# Nanobody replacements at the surface of a HAD domain-containing protein

The target is a HAD domain-containing protein from Phaeodactylibacter xiamenensis.

Target sequence: MDKIIFLDLDGVLINPFPAWKPDEEDRDGYARFNPDCTAHLRTLLEAYPALKIVISSSRRVGKSLEELEAIFAFRGIKNKVIGKIPEPGEQYLSRAEEIVQYVGQQGLRHFLILDDDRSLLQLPTAYAPYLVLTEYRAGFDEACLEKAIGIVEGWENKT

Starting nanobody, numbered sequentially along the chain: QVQLQESGGGLVQAGGSLRLSCAASGSGFRVLVMGWYRQAPGKEREFVAGIDDDGDTEYADSVKGRFTISRDNDTVYLQMNSLKPEDTAVYYCAAITIDYNRGGEFKGYWGQGTQVTVSS

The two are predicted to dock like this:
């Protein structure tokens, strides 16, 4: 069964330092990703081929899955984006509520959350071990990669 | 939307000083990073200095020790000392914000630019 990364973009792969230019786009016309953070994500996905991506970012709104996949493929992450959290309806859901709802509806057993949103510290206690909370200036840095690897390795060690 | 209003440019002799300022205004946003870029005629726009909401700074190597960036809320300042003719450029204020209306998406904004001319 698929093992899921809930992936945010702002503060994870798109960050303001070092010296990020306003409105900087890549050649495909979409926002430039931090190359070091992107390389760390590729390392994780290559080490654990069963991992797939569900986009949790606000940037998912108004984009089809094909568009999101193309954005990632252009940046060297191919055939890994399999879904997005459904776009918000009339009733507001917090980021935490969106993730919890998706996990329940899909029956997910193995997942991790890459996000800079500190409100996710309010996730249910059962979710806390699977959160990699980034610092928005650094994004998905080497320390965050190590935490993500530890989570994935921990799935095999649970009894 | 966020608007950036710059001031403080002008003509100065080499070795002189200028102080640039830029204020960000708008609602529904938090300004995370403010900074300065510059563009000399026929050249690409280049980073000069930046400061985030915690006061952490970064400088281009060409200005270290001569320029000082500082910030008071949503107003950024660039104190430019020991100016050289090669500092002649249009200086652009830049800001990176979180847009609350777009679910915390980072957004970048540019000012209109202010001319700095350093005569030898």
């Amino acid at each position: 069964m698929d093992k899921i990364i809930f992936l945010d973009l702002d503060g994870v792969l798109i960050n303001p330092f070092p010296a990020w230019k306003p409105d900087e786009e890549d050649r495909d016309g979409y926002a430039r990703f931090n190359p070091d953070c992107t390389a760390h994500l590729r390392t994780l996905l290559e080490a654990y081929p069963a991992l797939k991506i569900v986009i949790s970012s606000s940037r998912r709104v108004g984009k089809s899955l094909e568009e999101l996949e193309a954005i990632f493929a252009f940046r060297g992450i191919k055939n890994k984006v399999i879904g997005k959290i459904p776009e918000p309806g009339e009733q507001y859901l917090s980021r935490a509520e969106e993730i919890v709802q998706y996990v329940g509806q899909q029956g997910l057993r193995h997942f991790l959350i890459l996000d800079d949103d500190r409100s996710l510290l309010q996730l249910p206690t059962a979710y806390a071990p699977y959160l990699v909370l980034t610092e928005y200036r650094a994004g998905f840095d080497e320390a965050c990669l190590e935490k993500a690897i530890g989570i994935v390795e921990g799935w095999e060690n649970k009894t | 939307q966020v608007q950036l209003q710059e001031s403080g440019g002008g003509l100065v002799q080499a070795g002189g000083s200028l102080r640039l300022s830029c204020a960000a205004s708008g609602s529904g946003f938090r300004v995370l990073v403010m900074g300065w870029y510059r563009q000399a005629p026929g050249k690409e726009r280049e980073f000069v200095a930046g400061i985030d909401d915690d006061g952490d700074t970064e400088y281009a190597d060409s200005v270290k020790g001569r320029f000082t960036i500082s910030r008071d809320n949503d107003t950024v300042y660039l104190q430019m000392n020991s100016l050289k003719p090669e500092d002649t450029a249009v200086y652009y204020c830049a800001a990176i914000t979180i847009d609350y209306n777009r679910g915390g998406e980072f957004k970048g904004y540019w000012g209109q630019g202010t001319q700095v001319t350093v005569s030898s």

All structures and outcomes here are a model's predictions, plausible but untested by experiment.

## The CDR2 and CDR3 contacts

The first candidate makes three replacements in the binder: D54G, I96P and Y109H. Originally, D54 forms a salt bridge with target R137, I96 rests against target P16 and W20, and Y109 grazes target P22. The result is a large predicted loss, with no reliable placement of the binder. Proline may distort the CDR3 backbone and glycine gives up a charge pair, but their effects cannot be separated.

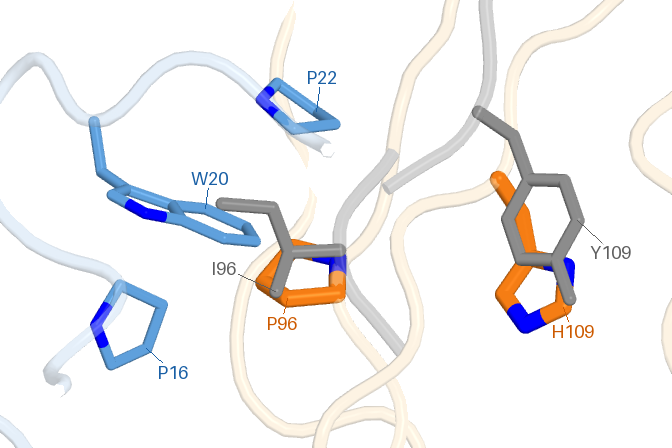
Binder I96P and Y109H near target P16, W20 and P22, with old side chains gray, new ones orange and target residues blue. The close-ups each come from a single predicted structure, whose polar contacts are dashed; the text counts only contacts that most of the models share.

Again from the starting design, the next candidate combines E58R and G108R. Binder E58 lightly contacts target F17, P18 and A19, while G108 skims target P22 and D23. The pair is expected to reduce affinity. The binding geometry becomes uncertain, so crowding by an arginine in glycine's place is only a guess.

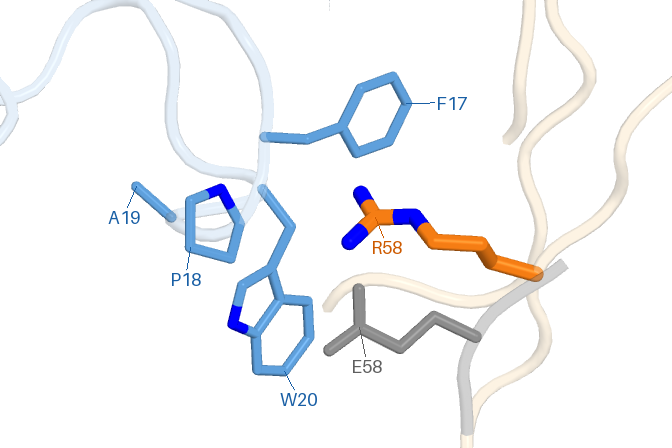
Binder E58R beside target F17, P18, A19 and W20.

D52T and E58K replace another salt bridge partner of target R137 and the same lightly engaged glutamate. Together they are predicted to be neutral, so the starting design stays. T52 now lies against target F17, and K58 against target P18, perhaps offsetting the missing salt bridge.

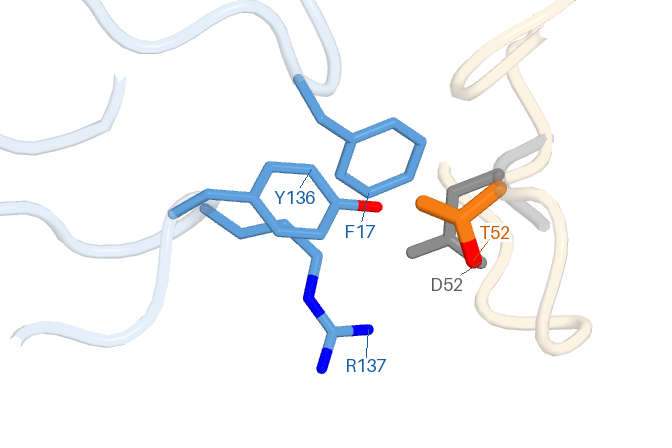
Binder D52T with target F17, Y136 and R137.

## Around target R59 and P18

Another candidate joins E58K to A94M and E105R. Binder E58 brushes the target loop around P18, A94 touches target P22, and E105 contacts target D10 and forms a salt bridge with target R59. This gives a predicted gain, and all three replacements enter the best design so far.

K58 hydrogen bonds to the backbone of target P18 and leans on target W20, which suits a side chain with a long hydrocarbon stem and a donor tip. M94 still touches target P22. Elsewhere, binder V33 trades target P16 for W20, binder D52 also reaches W20, and binder I96 adds target P22. R105 stays against target D10 and R59, now placing two positive charges close together. The new hydrogen bond and packing may outweigh that repulsion, though no single replacement can take the credit.

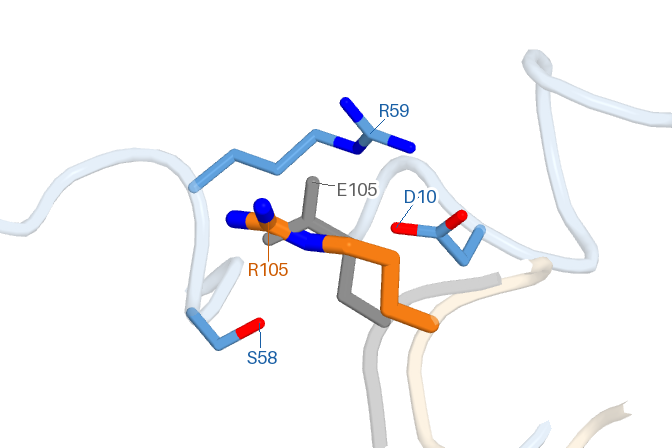
Binder E105R with target D10, S58 and R59.

R105W alone replaces the arginine lying against target D10 and R59. Predicted affinity hardly moves, and R105 is kept. Tryptophan touches both residues, adds target S58 and removes the like-charge pairing, so this site appears fairly indifferent to charge.

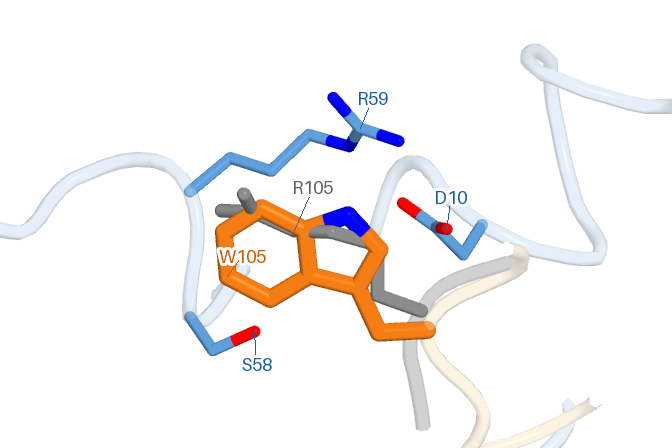
Binder R105W with target D10, S58 and R59.

K58P changes the lysine that bonds to the backbone of target P18 and rests on target W20. It is predicted to be deleterious. Proline keeps the W20 contact but cannot donate a hydrogen bond, and binder I96 loses touch with W20. The missing bond is a likely cause, although proline's backbone constraints could contribute.

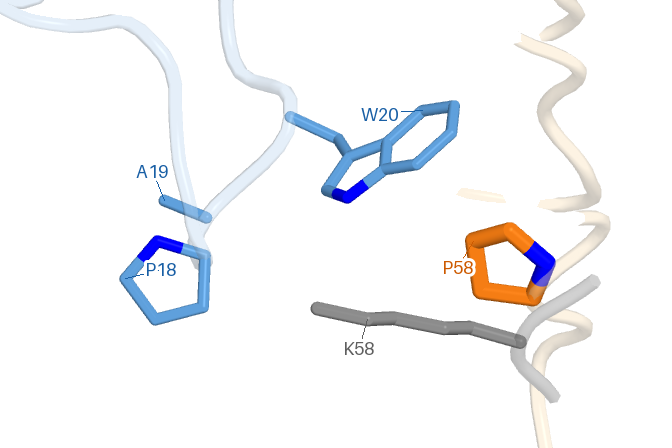
Binder K58P beside target P18, A19 and W20.

## CDR3 along target D10 to D23

The next candidate carries D52L, F106I and G108N. Binder D52 touches target W20 and pairs with target R137, and the G108 backbone hydrogen bonds to target D23. F106 makes a backbone hydrogen bond to target D10 and nestles among target D10, G11, I14, N15, P16, F17 and Y136. A large loss is predicted. No dependable complex emerges, but isoleucine may fill the ring's space poorly, and asparagine may not fit where glycine does.

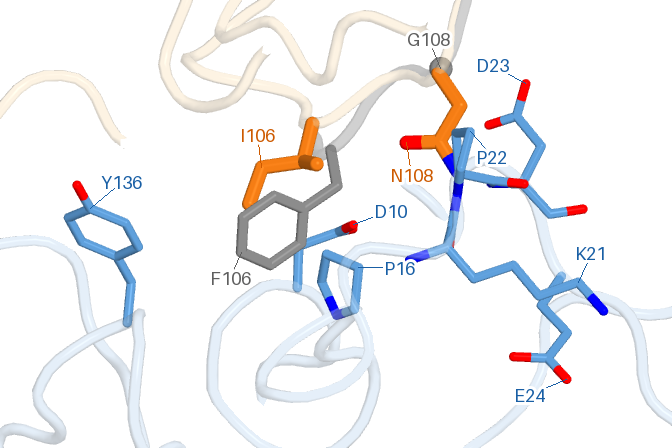
Binder F106I and G108N, overlaid on the earlier design's pose, with target D10, P16, P22, D23 and Y136.

M94R with F106L alters the methionine on target P22 and that same widely connected phenylalanine. This candidate is expected to reduce affinity sharply, and its placement is unresolved. Both candidates lacking F106 fare badly, suggesting that the ring matters, although a charge at position 94 could also be costly.

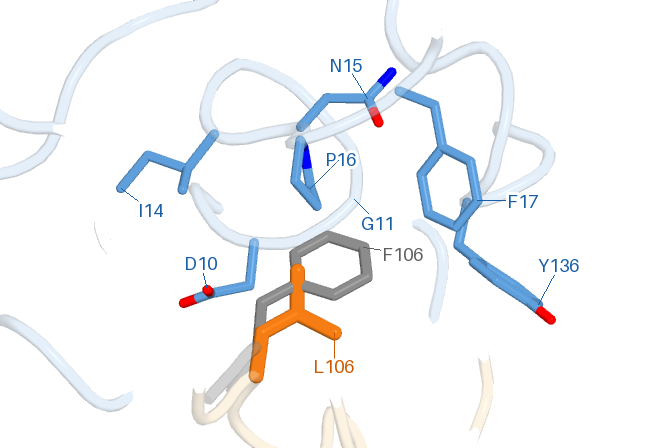
Binder F106L, overlaid on the earlier design's pose, among target D10, G11, I14, N15, P16, F17 and Y136.

D54L, M94A and K107T come next. Beforehand, D54 pairs with target R137, M94 touches target P22, and K107 only just reaches target D23. The set is predicted to be neutral and is not carried forward. L54 lies against R137, A94 still meets P22, and T107 has no lasting contact. Unless opposing effects cancel, neither methionine's length nor this salt bridge seems essential.

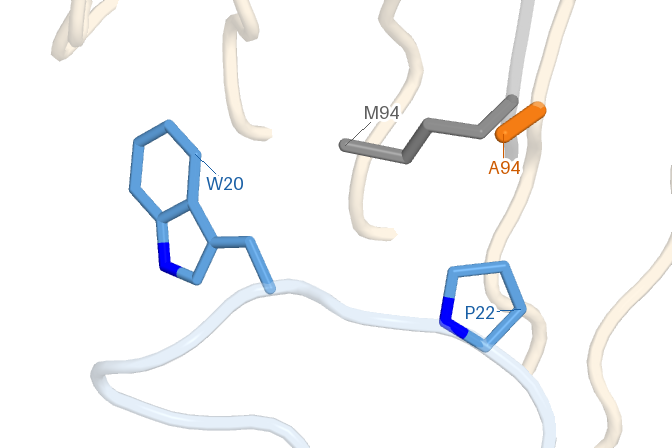
Binder M94A near target W20 and P22.

## Around target R137 and W20

D52T and D54L together replace two aspartates that form salt bridges with target R137, with D52 also touching target W20. The outcome is a large predicted gain, making this the best design so far.

T52 keeps the W20 contact, and both new side chains press against R137. Binder D56 takes over the salt bridge, and the binder's L32 backbone gains a hydrogen bond to target Y136. Binder V33, I96 and F106 lose contact with target F17, W20 and P16, respectively. Arginine offers a hydrocarbon stem and a flat face as well as a charge, so it may prefer one acid plus packing to a cluster of acids. Each replacement has appeared in a neutral candidate, hinting that they cooperate, though other changes accompany them there.

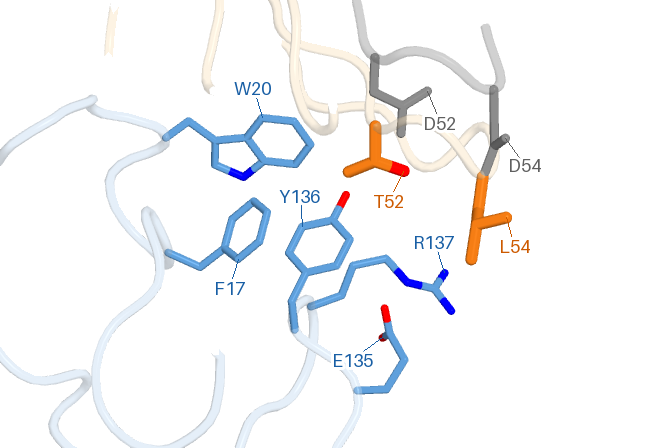
Binder D52T and D54L with target F17, W20, E135, Y136 and R137.

K58H and Y100F change the lysine contacting target P18 and W20, and a tyrosine with no persistent target contact. They are predicted to be strongly deleterious. H58 stays on W20 without the P18 hydrogen bond, and F100 remains unengaged. Binder L32 loses its bond to target Y136, while binder V33, R102 and F106 gain contacts with target F17, Y92 and P16, respectively. Histidine may be too short for lysine's job, and the added packing apparently cannot repay the lost bonds.

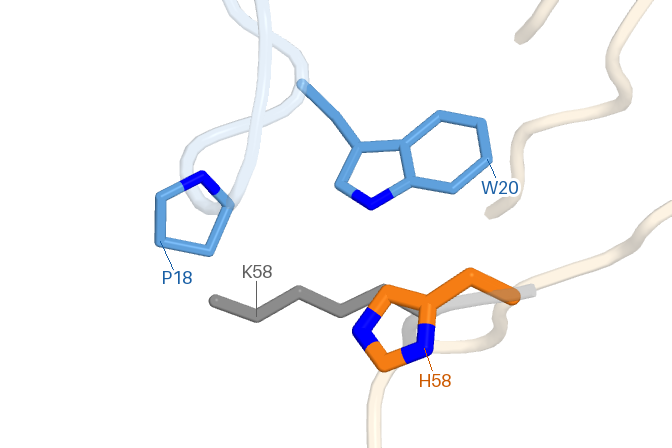
Binder K58H beside target P18 and W20.

V33Y, T52I and I96V alter three packing residues: V33 on target W20, T52 on target W20 and R137, and I96 on target P16 and P22. Affinity is expected to fall steeply. Without a trustworthy bound structure the cause is unclear, but tyrosine and isoleucine might overcrowd W20.

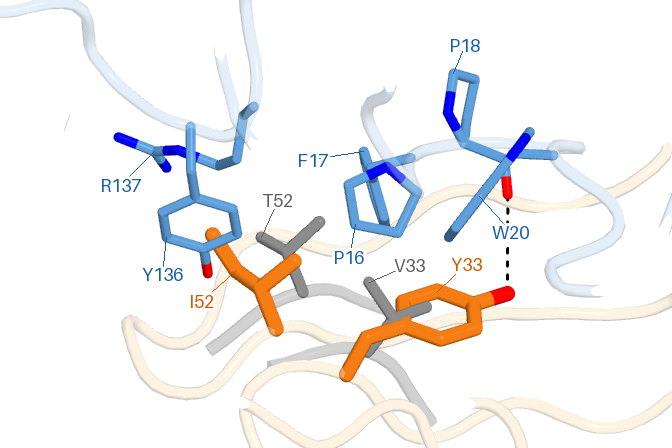
Binder T52I and V33Y with target P16, F17, P18, W20, Y136 and R137.

## The CDR3 periphery and the CDR2 face

I98A shortens a CDR3 residue that makes no consistent contact with the target. It is predicted to be beneficial and joins the best design so far. A98 makes no steady contact either, so the contacts do not explain the gain.

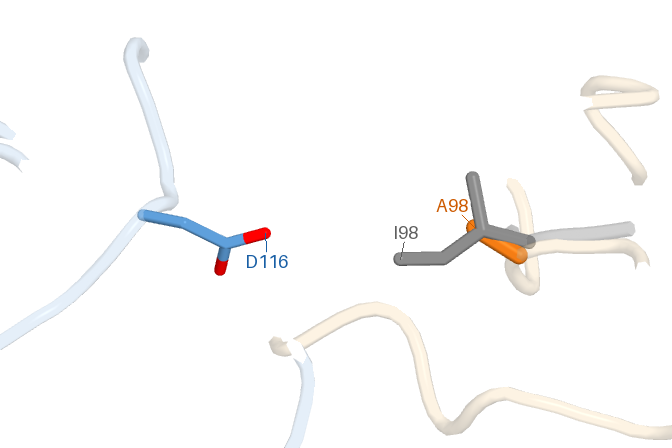
Binder I98A with target D116.

L54D, K58E and R105E restore three starting residues. Going in, L54 rests on target R137, K58 engages target P18 and W20, and R105 lies against target R59. The predicted loss is large. D54 scarcely reaches R137, E58 touches and hydrogen bonds to W20 but drops P18, and E105 regains its salt bridge with R59. Binder V33 and F106 pick up target P16, and the binder's G103 backbone bonds to target S58, but L32 loses its bond to target Y136. The P18 and Y136 bonds and leucine's packing may be worth more than everything gained.

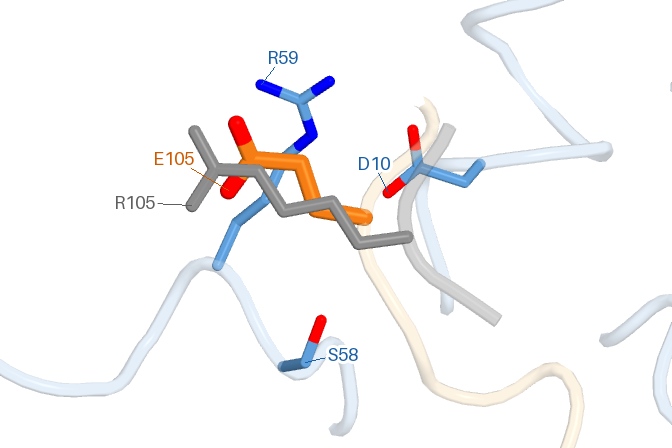
Binder R105E with target D10, S58 and R59.

D53Y, L54D and K58F all fall in CDR2, where D53 hydrogen bonds to target Y136, L54 lies on target R137, and K58 holds target P18 and W20. This combination is expected to reduce affinity greatly. The binder has no well-defined position, though phenylalanine's side chain cannot supply lysine's hydrogen bond and tyrosine may be too bulky at position 53.

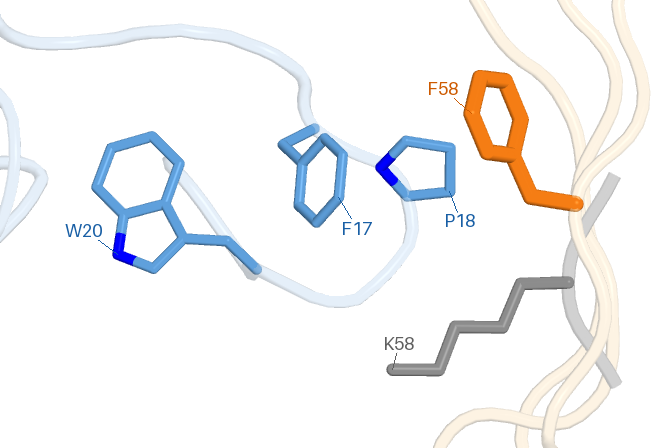
Binder K58F beside target F17, P18 and W20.

## The whole interface

The best design overall carries D52T, D54L, E58K, A94M, I98A and E105R. It shows a large predicted gain over the start, with a confidently modelled interface.

Final sequence: QVQLQESGGGLVQAGGSLRLSCAASGSGFRVLVMGWYRQAPGKEREFVAGITDLGDTKYADSVKGRFTISRDNDTVYLQMNSLKPEDTAVYYCMAITADYNRGGRFKGYWGQGTQVTVSS

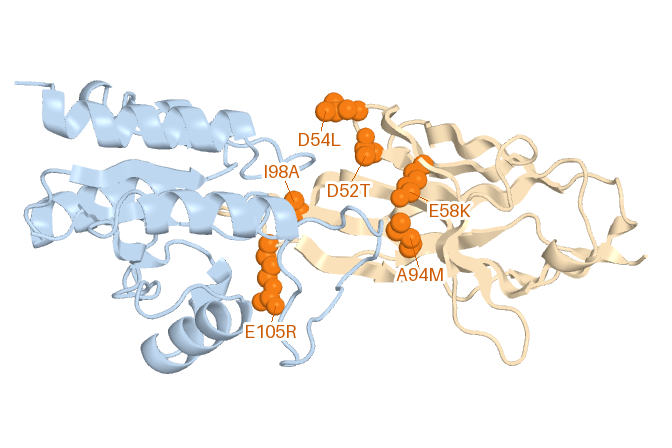
The final complex, with the target pale blue, the binder pale orange and side chains that differ from the start as orange spheres.

Around target R137, the predictions favor threonine at binder position 52 and leucine at 54, with D56 supplying the salt bridge. Nearby, binder D53 and the L32 backbone hydrogen bond to target Y136. Lysine is favored at binder position 58, where it bonds to the backbone of target P18 and joins binder V33, Y37 and F47 around target W20.

In CDR3, the predictions favor keeping aromatic F106 against target D10, G11, N15 and Y136, hydrophobic I96 on target P16 and P22, and G108 beside target D23, although this evidence comes from combined replacements. Alanine is preferred to isoleucine at binder position 98. There appears to be more freedom at 94, which takes alanine or methionine, and at 105, which takes arginine or tryptophan.

The predictions argue against proline at binder position 58 and, less directly, against proline at 96, aliphatic residues at 106, and extra bulk at 33 or 108. They also discourage restoring the acids at 54, 58 and 105 together, even though that recovers a salt bridge.